# Substitutions in a minibinder directed at a bacterial GAF domain-containing protein

The target was a bacterial GAF domain-containing protein, possibly a single domain of it. The site lay on two helical stretches, where nonpolar and aromatic side chains were interspersed with polar ones.

Target sequence: MRSKKDTNADSTSKADLLDALKGAHEQIQQLKNSLDEYKWLEGALRRRTFELSERLKELDCLYAISSKLVAPTSSLQKILADIINLIPCGWQYPKSTCARLAFNGYEYCTSNFSETKLKQSAFIRQGKKRIGVLEVFLLPSPILDKHQPFLPQEKQLLNLIAIWIGIIIDYRK

Starting binder (69 residues): MRELLRFILNNPYFREALRRYFPEKGGDNSEERAERFAERYERKIEEGGEEDAADALFFAMEFMYRYAQ

Predicted structure:
Amino acid sequence: MRSKKDTNADSTSKADLLDALKGAHEQIQQLKNSLDEYKWLEGALRRRTFELSERLKELDCLYAISSKLVAPTSSLQKILADIINLIPCGWQYPKSTCARLAFNGYEYCTSNFSETKLKQSAFIRQGKKRIGVLEVFLLPSPILDKHQPFLPQEKQLLNLIAIWIGIIIDYRK
Amino acid sequence: MRELLRFILNNPYFREALRRYFPEKGGDNSEERAERFAERYERKIEEGGEEDAADALFFAMEFMYRYAQ
């Protein structure tokens, strides 16, 4: 009759192991859920950090431009050339960004200038009259995000710089 | 330098940005607040050297960036 007790003891031990396995499975599921939440939070933090970094680049670009405008002995040509060379630092890919200003038959380009299909443009205006065009191009790069080569705020930044170029041209004529 | 900054201060695009900013932040007296801000901006230009003038222009650019587009 020890076979019945052994069978009952084996069944009890098997039930205890099944309970422990169920508890471990539930704990694994809770850990998986927590890991998924952590990954989501990490992703959200990375996106916010990226957005803040891009905002700082835009503000640094504007500050650098304002510093060139206060140089009292600079010619208009030097001011425009300096502004054009400062533009890439406000974009996502500063080393892969180049720019051109066409105004009154003159052309101002960054040293790395090359025309590409990925471009943004804004008109330079004096009142309602279009007097030139400001262009930004992205050079080929392995880090370039083909889905979003330009951020929406970069168009706003380009439009603002074009307005300031128009203002300084109007002031200096 | 003060000539350039006064030219910018009187620019219609800059004035529009100031008007949009002050109603958002300042309530019913938006035109008066815009004028006081313009006076503070001009004083910053008159008191400072090259760095203070650059700060004033940057401030003007930021307002135009945020409010005039």

All structures and outcomes described here came from model predictions, not experiments. Each step was built on and compared with the current lead, initially the starting binder. Substituted positions belong to the binder, and their contact partners to the target.

## Step 1: Tyr13Val and Met61Ile

Predicted affinity fell with Tyr13Val (helix 2) and Met61Ile (helix 4). Tyr13 had rested against Ile163, and Met61 against Leu62, Ile65, Ser66 and Trp164. The variant could not be placed reliably, leaving it uncertain whether either β-branched replacement fitted.

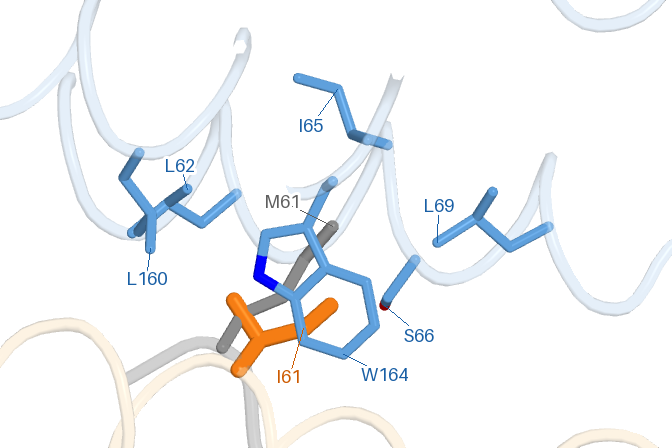
Met61Ile near Leu62, Ile65, Ser66 and Trp164, with the old side chain gray, the new one orange and target residues blue. Only one of the repeated predictions is pictured each time, with dashes for its possible hydrogen bonds; the discussion ignores those that don't recur across predictions.

## Step 2: Ala68Leu

Ala68Leu, in helix 4, raised predicted affinity sharply and became the current lead. Alanine had made no stable contact, and leucine only grazed Ile163, while contacts from binder Ala54 and Gln69 faded. These changes did not explain the gain, although leucine may have added some nonpolar burial.

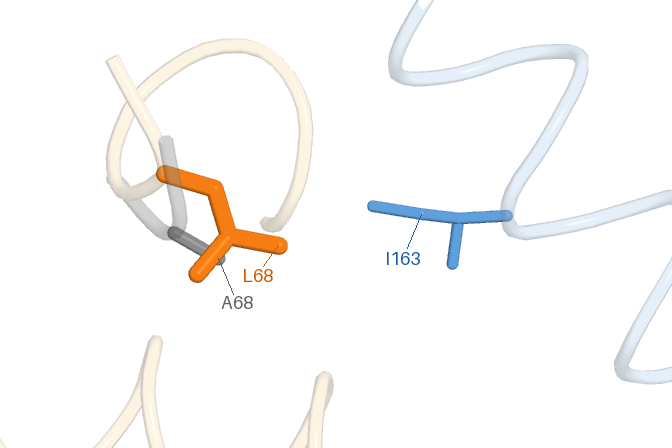
Ala68Leu beside target Ile163.

## Step 3: Asn11Gln and Ala56Leu

Asn11Gln and Ala56Leu were expected to enhance affinity, and both were carried forward. Gln11, in the loop after helix 1, met Ile167 as asparagine had. Position 56, in helix 4, made no lasting target contact in either form, so the source of the benefit was unclear.

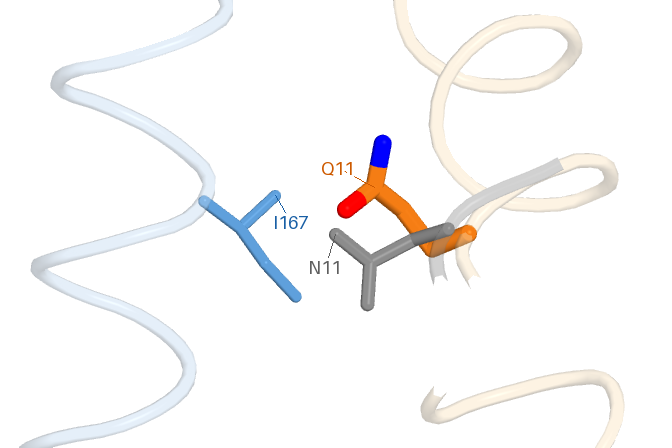
Asn11Gln beside target Ile167.

## Step 4: Met1Leu and Tyr65Ala

Met1Leu with Tyr65Ala caused a steep fall in predicted affinity. The N-terminal residue still touched Val70. In helix 4, Tyr65 had hydrogen-bonded to Glu58 and the Gln153 backbone while contacting Leu62, Gln156, Leu157 and Leu160; alanine reached only Leu160. Removing the ring was the likelier cause, though Gln11 also lost Ile167.

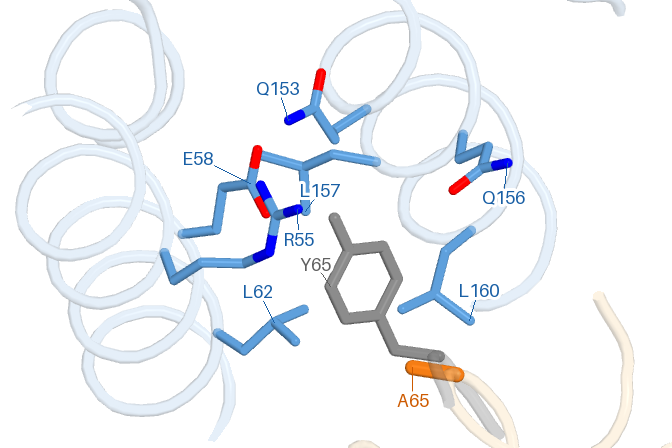
Tyr65Ala amid target Glu58, Leu62, Gln153, Gln156, Leu157 and Leu160.

## Step 5: Tyr13Phe and Phe58Tyr

Tyr13Phe and Phe58Tyr together were expected to reduce affinity greatly. In the current lead, Tyr13 lay against Ile163 and Ile167, and Phe58 (helix 4) against Leu62 and Tyr63. Each substitution removed or added only a hydroxyl, yet no dependable binding arrangement emerged to explain the loss.

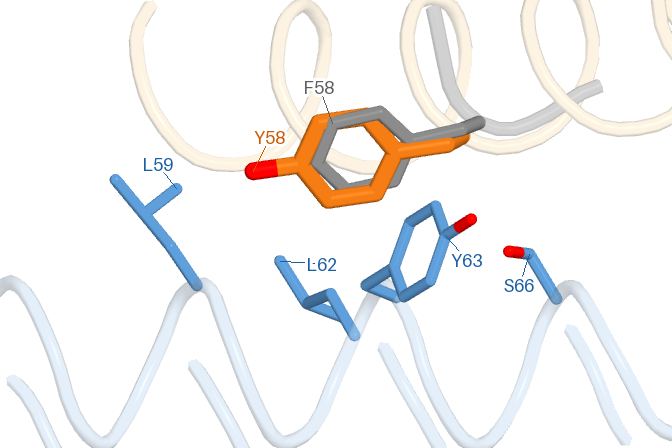
Phe58Tyr near target Leu62 and Tyr63.

## Step 6: Glu3Lys and Gln11Lys

With Glu3Lys and Gln11Lys, predicted affinity dropped sharply. Lys3, in helix 1, lay against Tyr171, which glutamate had only brushed. Lys11 exchanged contact with Ile167 for a salt bridge to Asp170. An exposed ion pair may have been poor compensation for nonpolar contact, but neither lysine was tested alone.

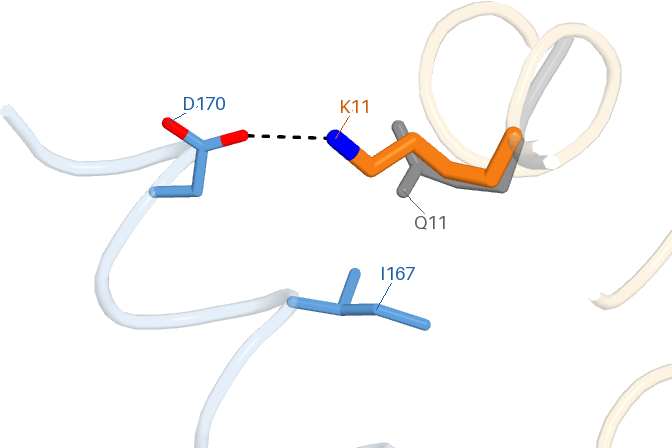
Gln11Lys with target Ile167 and Asp170.

## Step 7: Leu57Phe

Leu57Phe, in helix 4, lowered predicted affinity substantially. Both side chains contacted Ser66, Leu69, Val70 and Trp164, but binder Tyr65 lost its hydrogen bond to the Gln153 backbone. The larger, rigid ring may have displaced the helix.

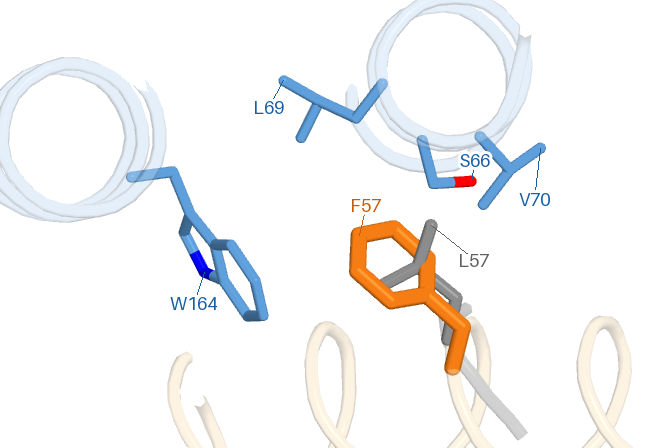
Leu57Phe among target Ser66, Leu69, Val70 and Trp164.

## Step 8: Ile8Ala and Tyr65Leu

Ile8Ala and Tyr65Leu were expected to reduce affinity. Ala8, in helix 1, still touched Trp164, and Leu65 kept tyrosine's packing partners without its hydrogen bonds. Elsewhere, some nonpolar contacts formed, but Leu4 lost its backbone hydrogen bond to Tyr171 and Ala60 left Trp164. The smaller side chains perhaps filled the interface less well.

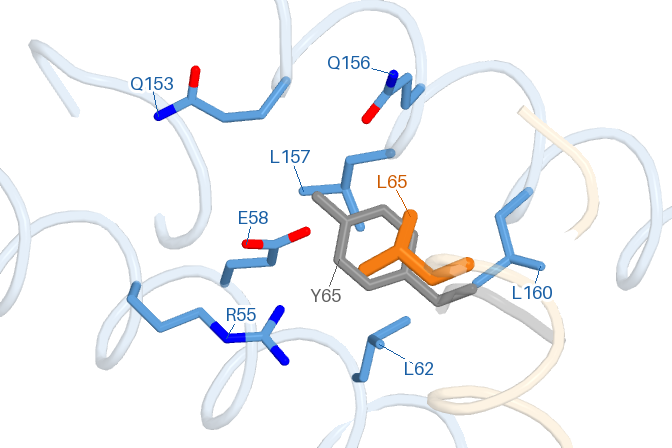
Tyr65Leu amid target Glu58, Leu62, Gln156, Leu157 and Leu160.

## Step 9: Phe58Met

Predicted affinity fell with Phe58Met. Methionine retained Leu62 and Tyr63 as partners, suggesting that shape mattered: a flat, rigid ring may have matched this surface better than a flexible chain.

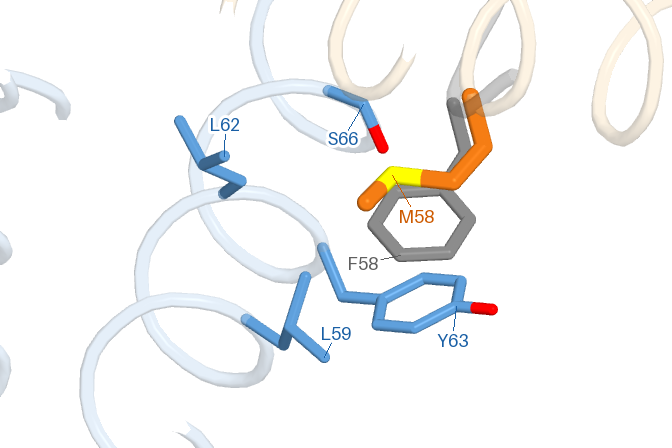
Phe58Met near target Leu62 and Tyr63.

## Step 10: Glu3Asp and Phe58Leu

A large fall in predicted affinity followed Glu3Asp and Phe58Leu. Asp3 met Tyr171 more fully than glutamate had, while Leu58 kept Tyr63 but lost Leu62. This was consistent with an aromatic preference at position 58, although aspartate, a poor helix former, may have contributed.

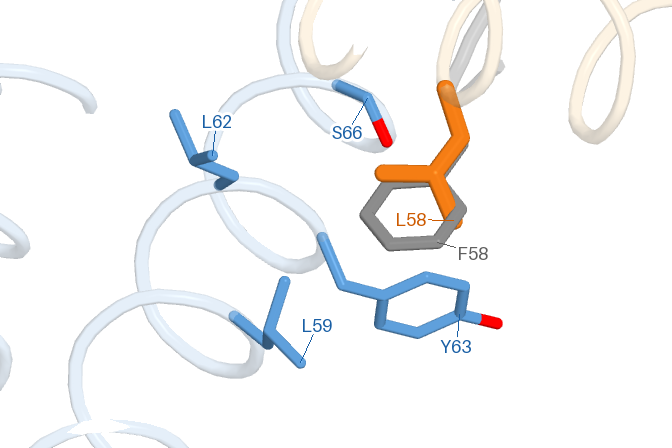
Phe58Leu near target Leu62 and Tyr63.

## Step 11: Ala54Gln and Leu68Ala

Ala54Gln combined with Leu68Ala lowered predicted affinity. In helix 4, Ala54 had only skimmed Val70; glutamine contacted Tyr63, Ser66, Ser67 and Val70, hydrogen-bonding to Ser66 and the Tyr63 backbone. Ala68 lost the light touch on Ile163. Given step 2, that reversion could have masked any benefit from glutamine.

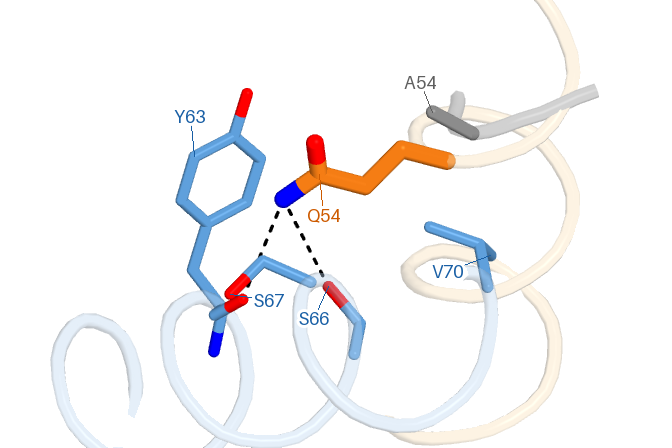
Ala54Gln beside target Tyr63, Ser66, Ser67 and Val70.

## Step 12: Phe58Tyr and Tyr65Phe

Phe58Tyr with Tyr65Phe left predicted affinity essentially unchanged and was not adopted. Both rings kept their packing partners, and binder Met64 gained Leu160, but Phe65 made no hydrogen bonds. The ring at position 65 therefore seemed more important than its hydroxyl. Tolerance of Tyr58 here also cast suspicion on Tyr13Phe, or the pairing, in step 5.

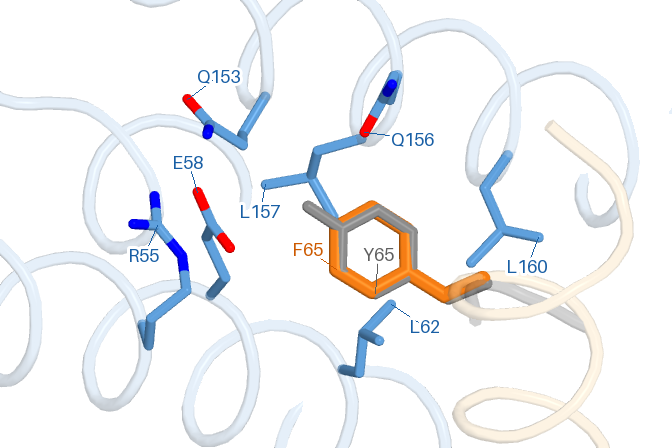
Tyr65Phe amid target Glu58, Leu62, Gln156, Leu157 and Leu160.

## Step 13: Gln11Phe and Ala60Trp

Gln11Phe and Ala60Trp were expected to reduce affinity severely. Gln11 had touched Ile167, and Ala60, in helix 4, had sat against Trp164. The resulting complex was too uncertain to interpret, though tryptophan might well have crowded a space suited to a methyl group.

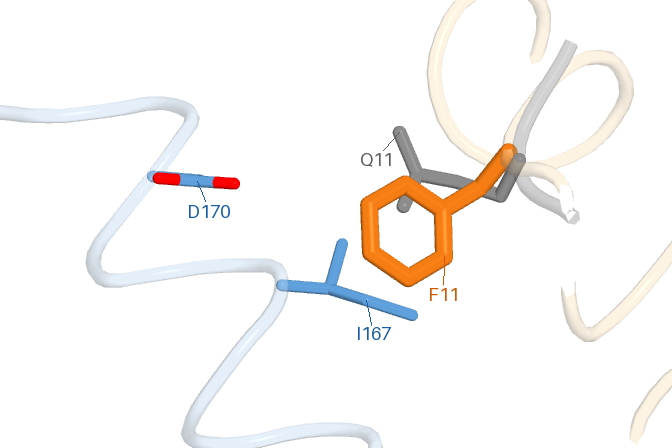
Gln11Phe near target Ile167 and Asp170.

## Step 14: Glu62Val

Predicted affinity held steady with Glu62Val, in helix 4, and the current lead was retained. Valine kept the contact with Leu59 but gave up the salt bridge to Arg55, suggesting that this ion pair contributed little net stabilization.

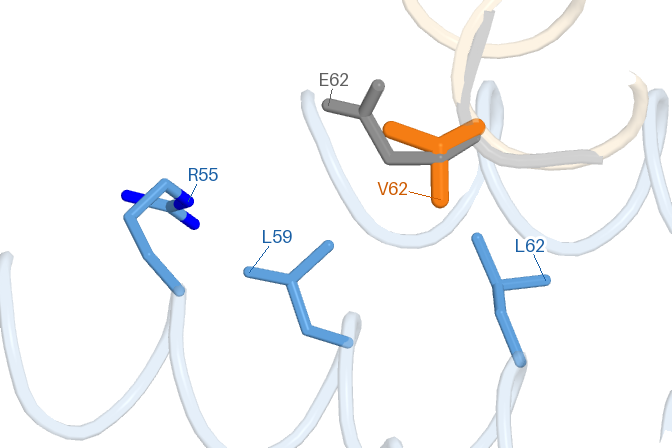
Glu62Val near target Arg55 and Leu59.

## Step 15: Phe7Tyr and Tyr13His

Phe7Tyr and Tyr13His made little difference to predicted affinity and were not kept. Tyr7, in helix 1, preserved contacts with Ile167, Asp170 and Tyr171 and added a hydrogen bond to Asp170. The smaller His13 kept Ile163 but lost Ile167. The effects may have been small or mutually offsetting.

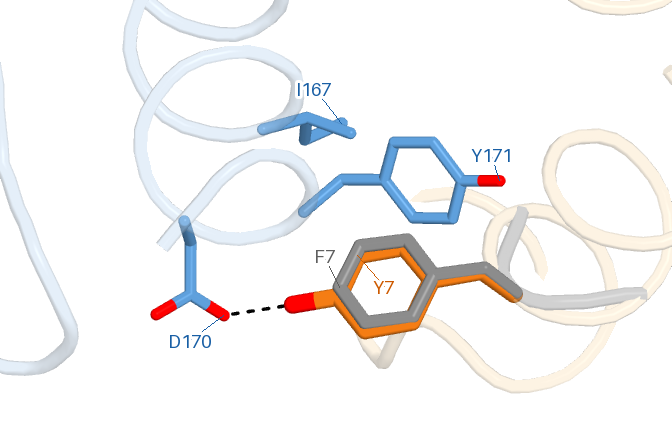
Phe7Tyr against target Ile167, Asp170 and Tyr171.

## Step 16: Met1Trp and Phe7Tyr

Met1Trp with Phe7Tyr brought a fall in predicted affinity. Trp1 lost methionine's contact with Val70, while Tyr7 again hydrogen-bonded to Asp170 but no longer packed against it. New helix 4 contacts with Tyr63, Ser66 and Val70 did not compensate. Because Tyr7 had been tolerated in step 15, tryptophan was the likelier cause.

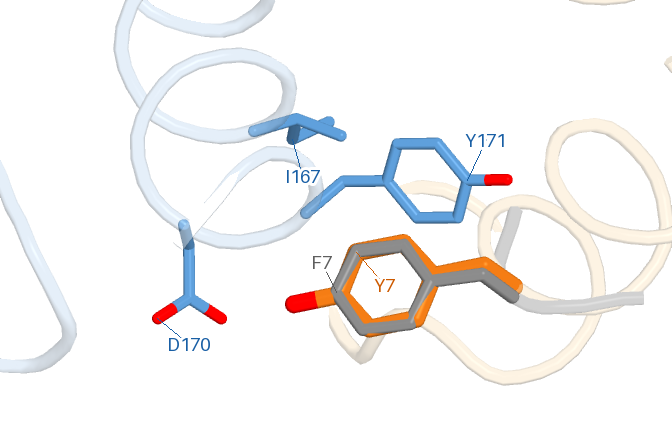
Phe7Tyr with target Ile167, Asp170 and Tyr171.

## Step 17: Leu4Phe and Ala54Leu

Predicted affinity rose with Leu4Phe and Ala54Leu, and this variant became the current lead. Phe4, in helix 1, kept the packing and backbone hydrogen bond with Tyr171 and additionally reached Ile167 and Ile168. Leu54 covered Tyr63, Ser66 and Val70, where alanine had only grazed Val70. Both plausibly buried more nonpolar surface, but their contributions were not separated.

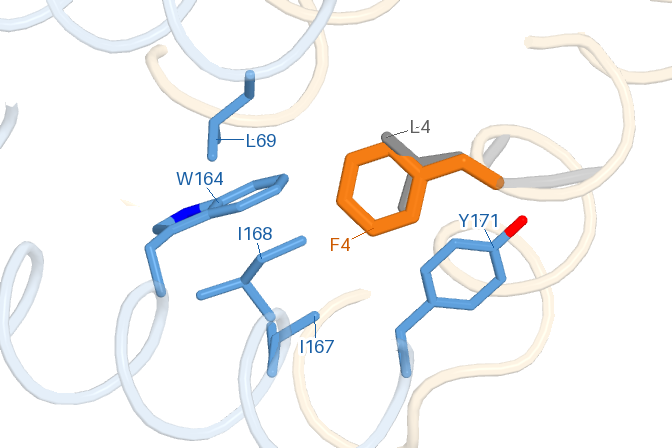
Leu4Phe near target Ile167, Ile168 and Tyr171.

## Step 18: Glu47Arg and Glu62Val

Glu47Arg and Glu62Val left predicted affinity about level, and neither was retained. Position 47, in helix 3, had no persistent target contact with either charge. Val62 replaced the Arg55 salt bridge with a contact to Leu59, again suggesting that the ion pair was dispensable.

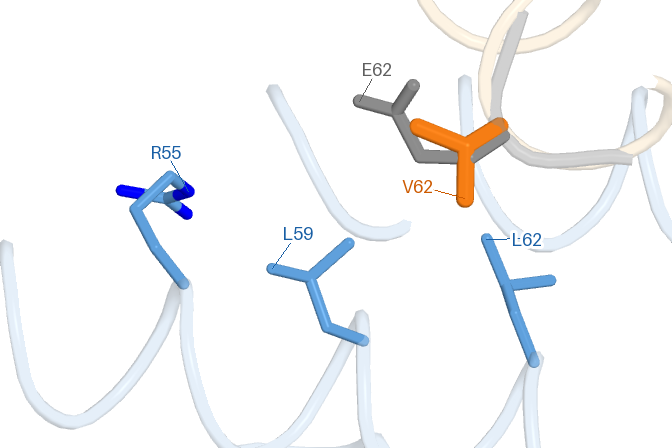
Glu62Val beside target Arg55 and Leu59.

## Final design

The best design came from step 17 and carried Leu4Phe, Asn11Gln, Ala54Leu, Ala56Leu and Ala68Leu. Its interface was modelled with confidence, and its predicted affinity was far above that of the starting binder.

Final sequence: MREFLRFILNQPYFREALRRYFPEKGGDNSEERAERFAERYERKIEEGGEEDALDLLFFAMEFMYRYLQ

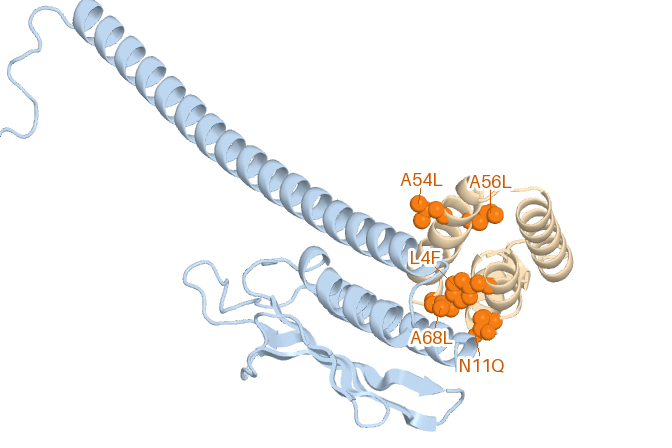
The final complex, with the target pale blue, the binder pale orange and side chains differing from the start as orange spheres.

## What the predictions favored

The predictions favored a largely nonpolar interface carried by binder helices 1 and 4. Phe4 and Phe7 covered the target surface around Ile167 and Tyr171, while Ile8, Leu57, Ala60, Met61 and Met64 surrounded Trp164. Leu54 added coverage of Tyr63 and Val70. Aromatic rings were preferred at position 58, against Leu62 and Tyr63, and at position 65, against Leu62, Leu157 and Leu160. Leu68 gave the largest predicted gain despite minimal contact, and Gln11 and Leu56 helped as a pair.

Added hydrogen bonds and salt bridges brought no clear predicted benefit. The clearest changes to avoid were phenylalanine at position 57 and methionine at 58. Evidence from paired substitutions also argued, less firmly, against nonaromatic residues at 65, leucine at 58, tryptophan at 1 or 60, lysines at 3 and 11, and valine or phenylalanine at 13.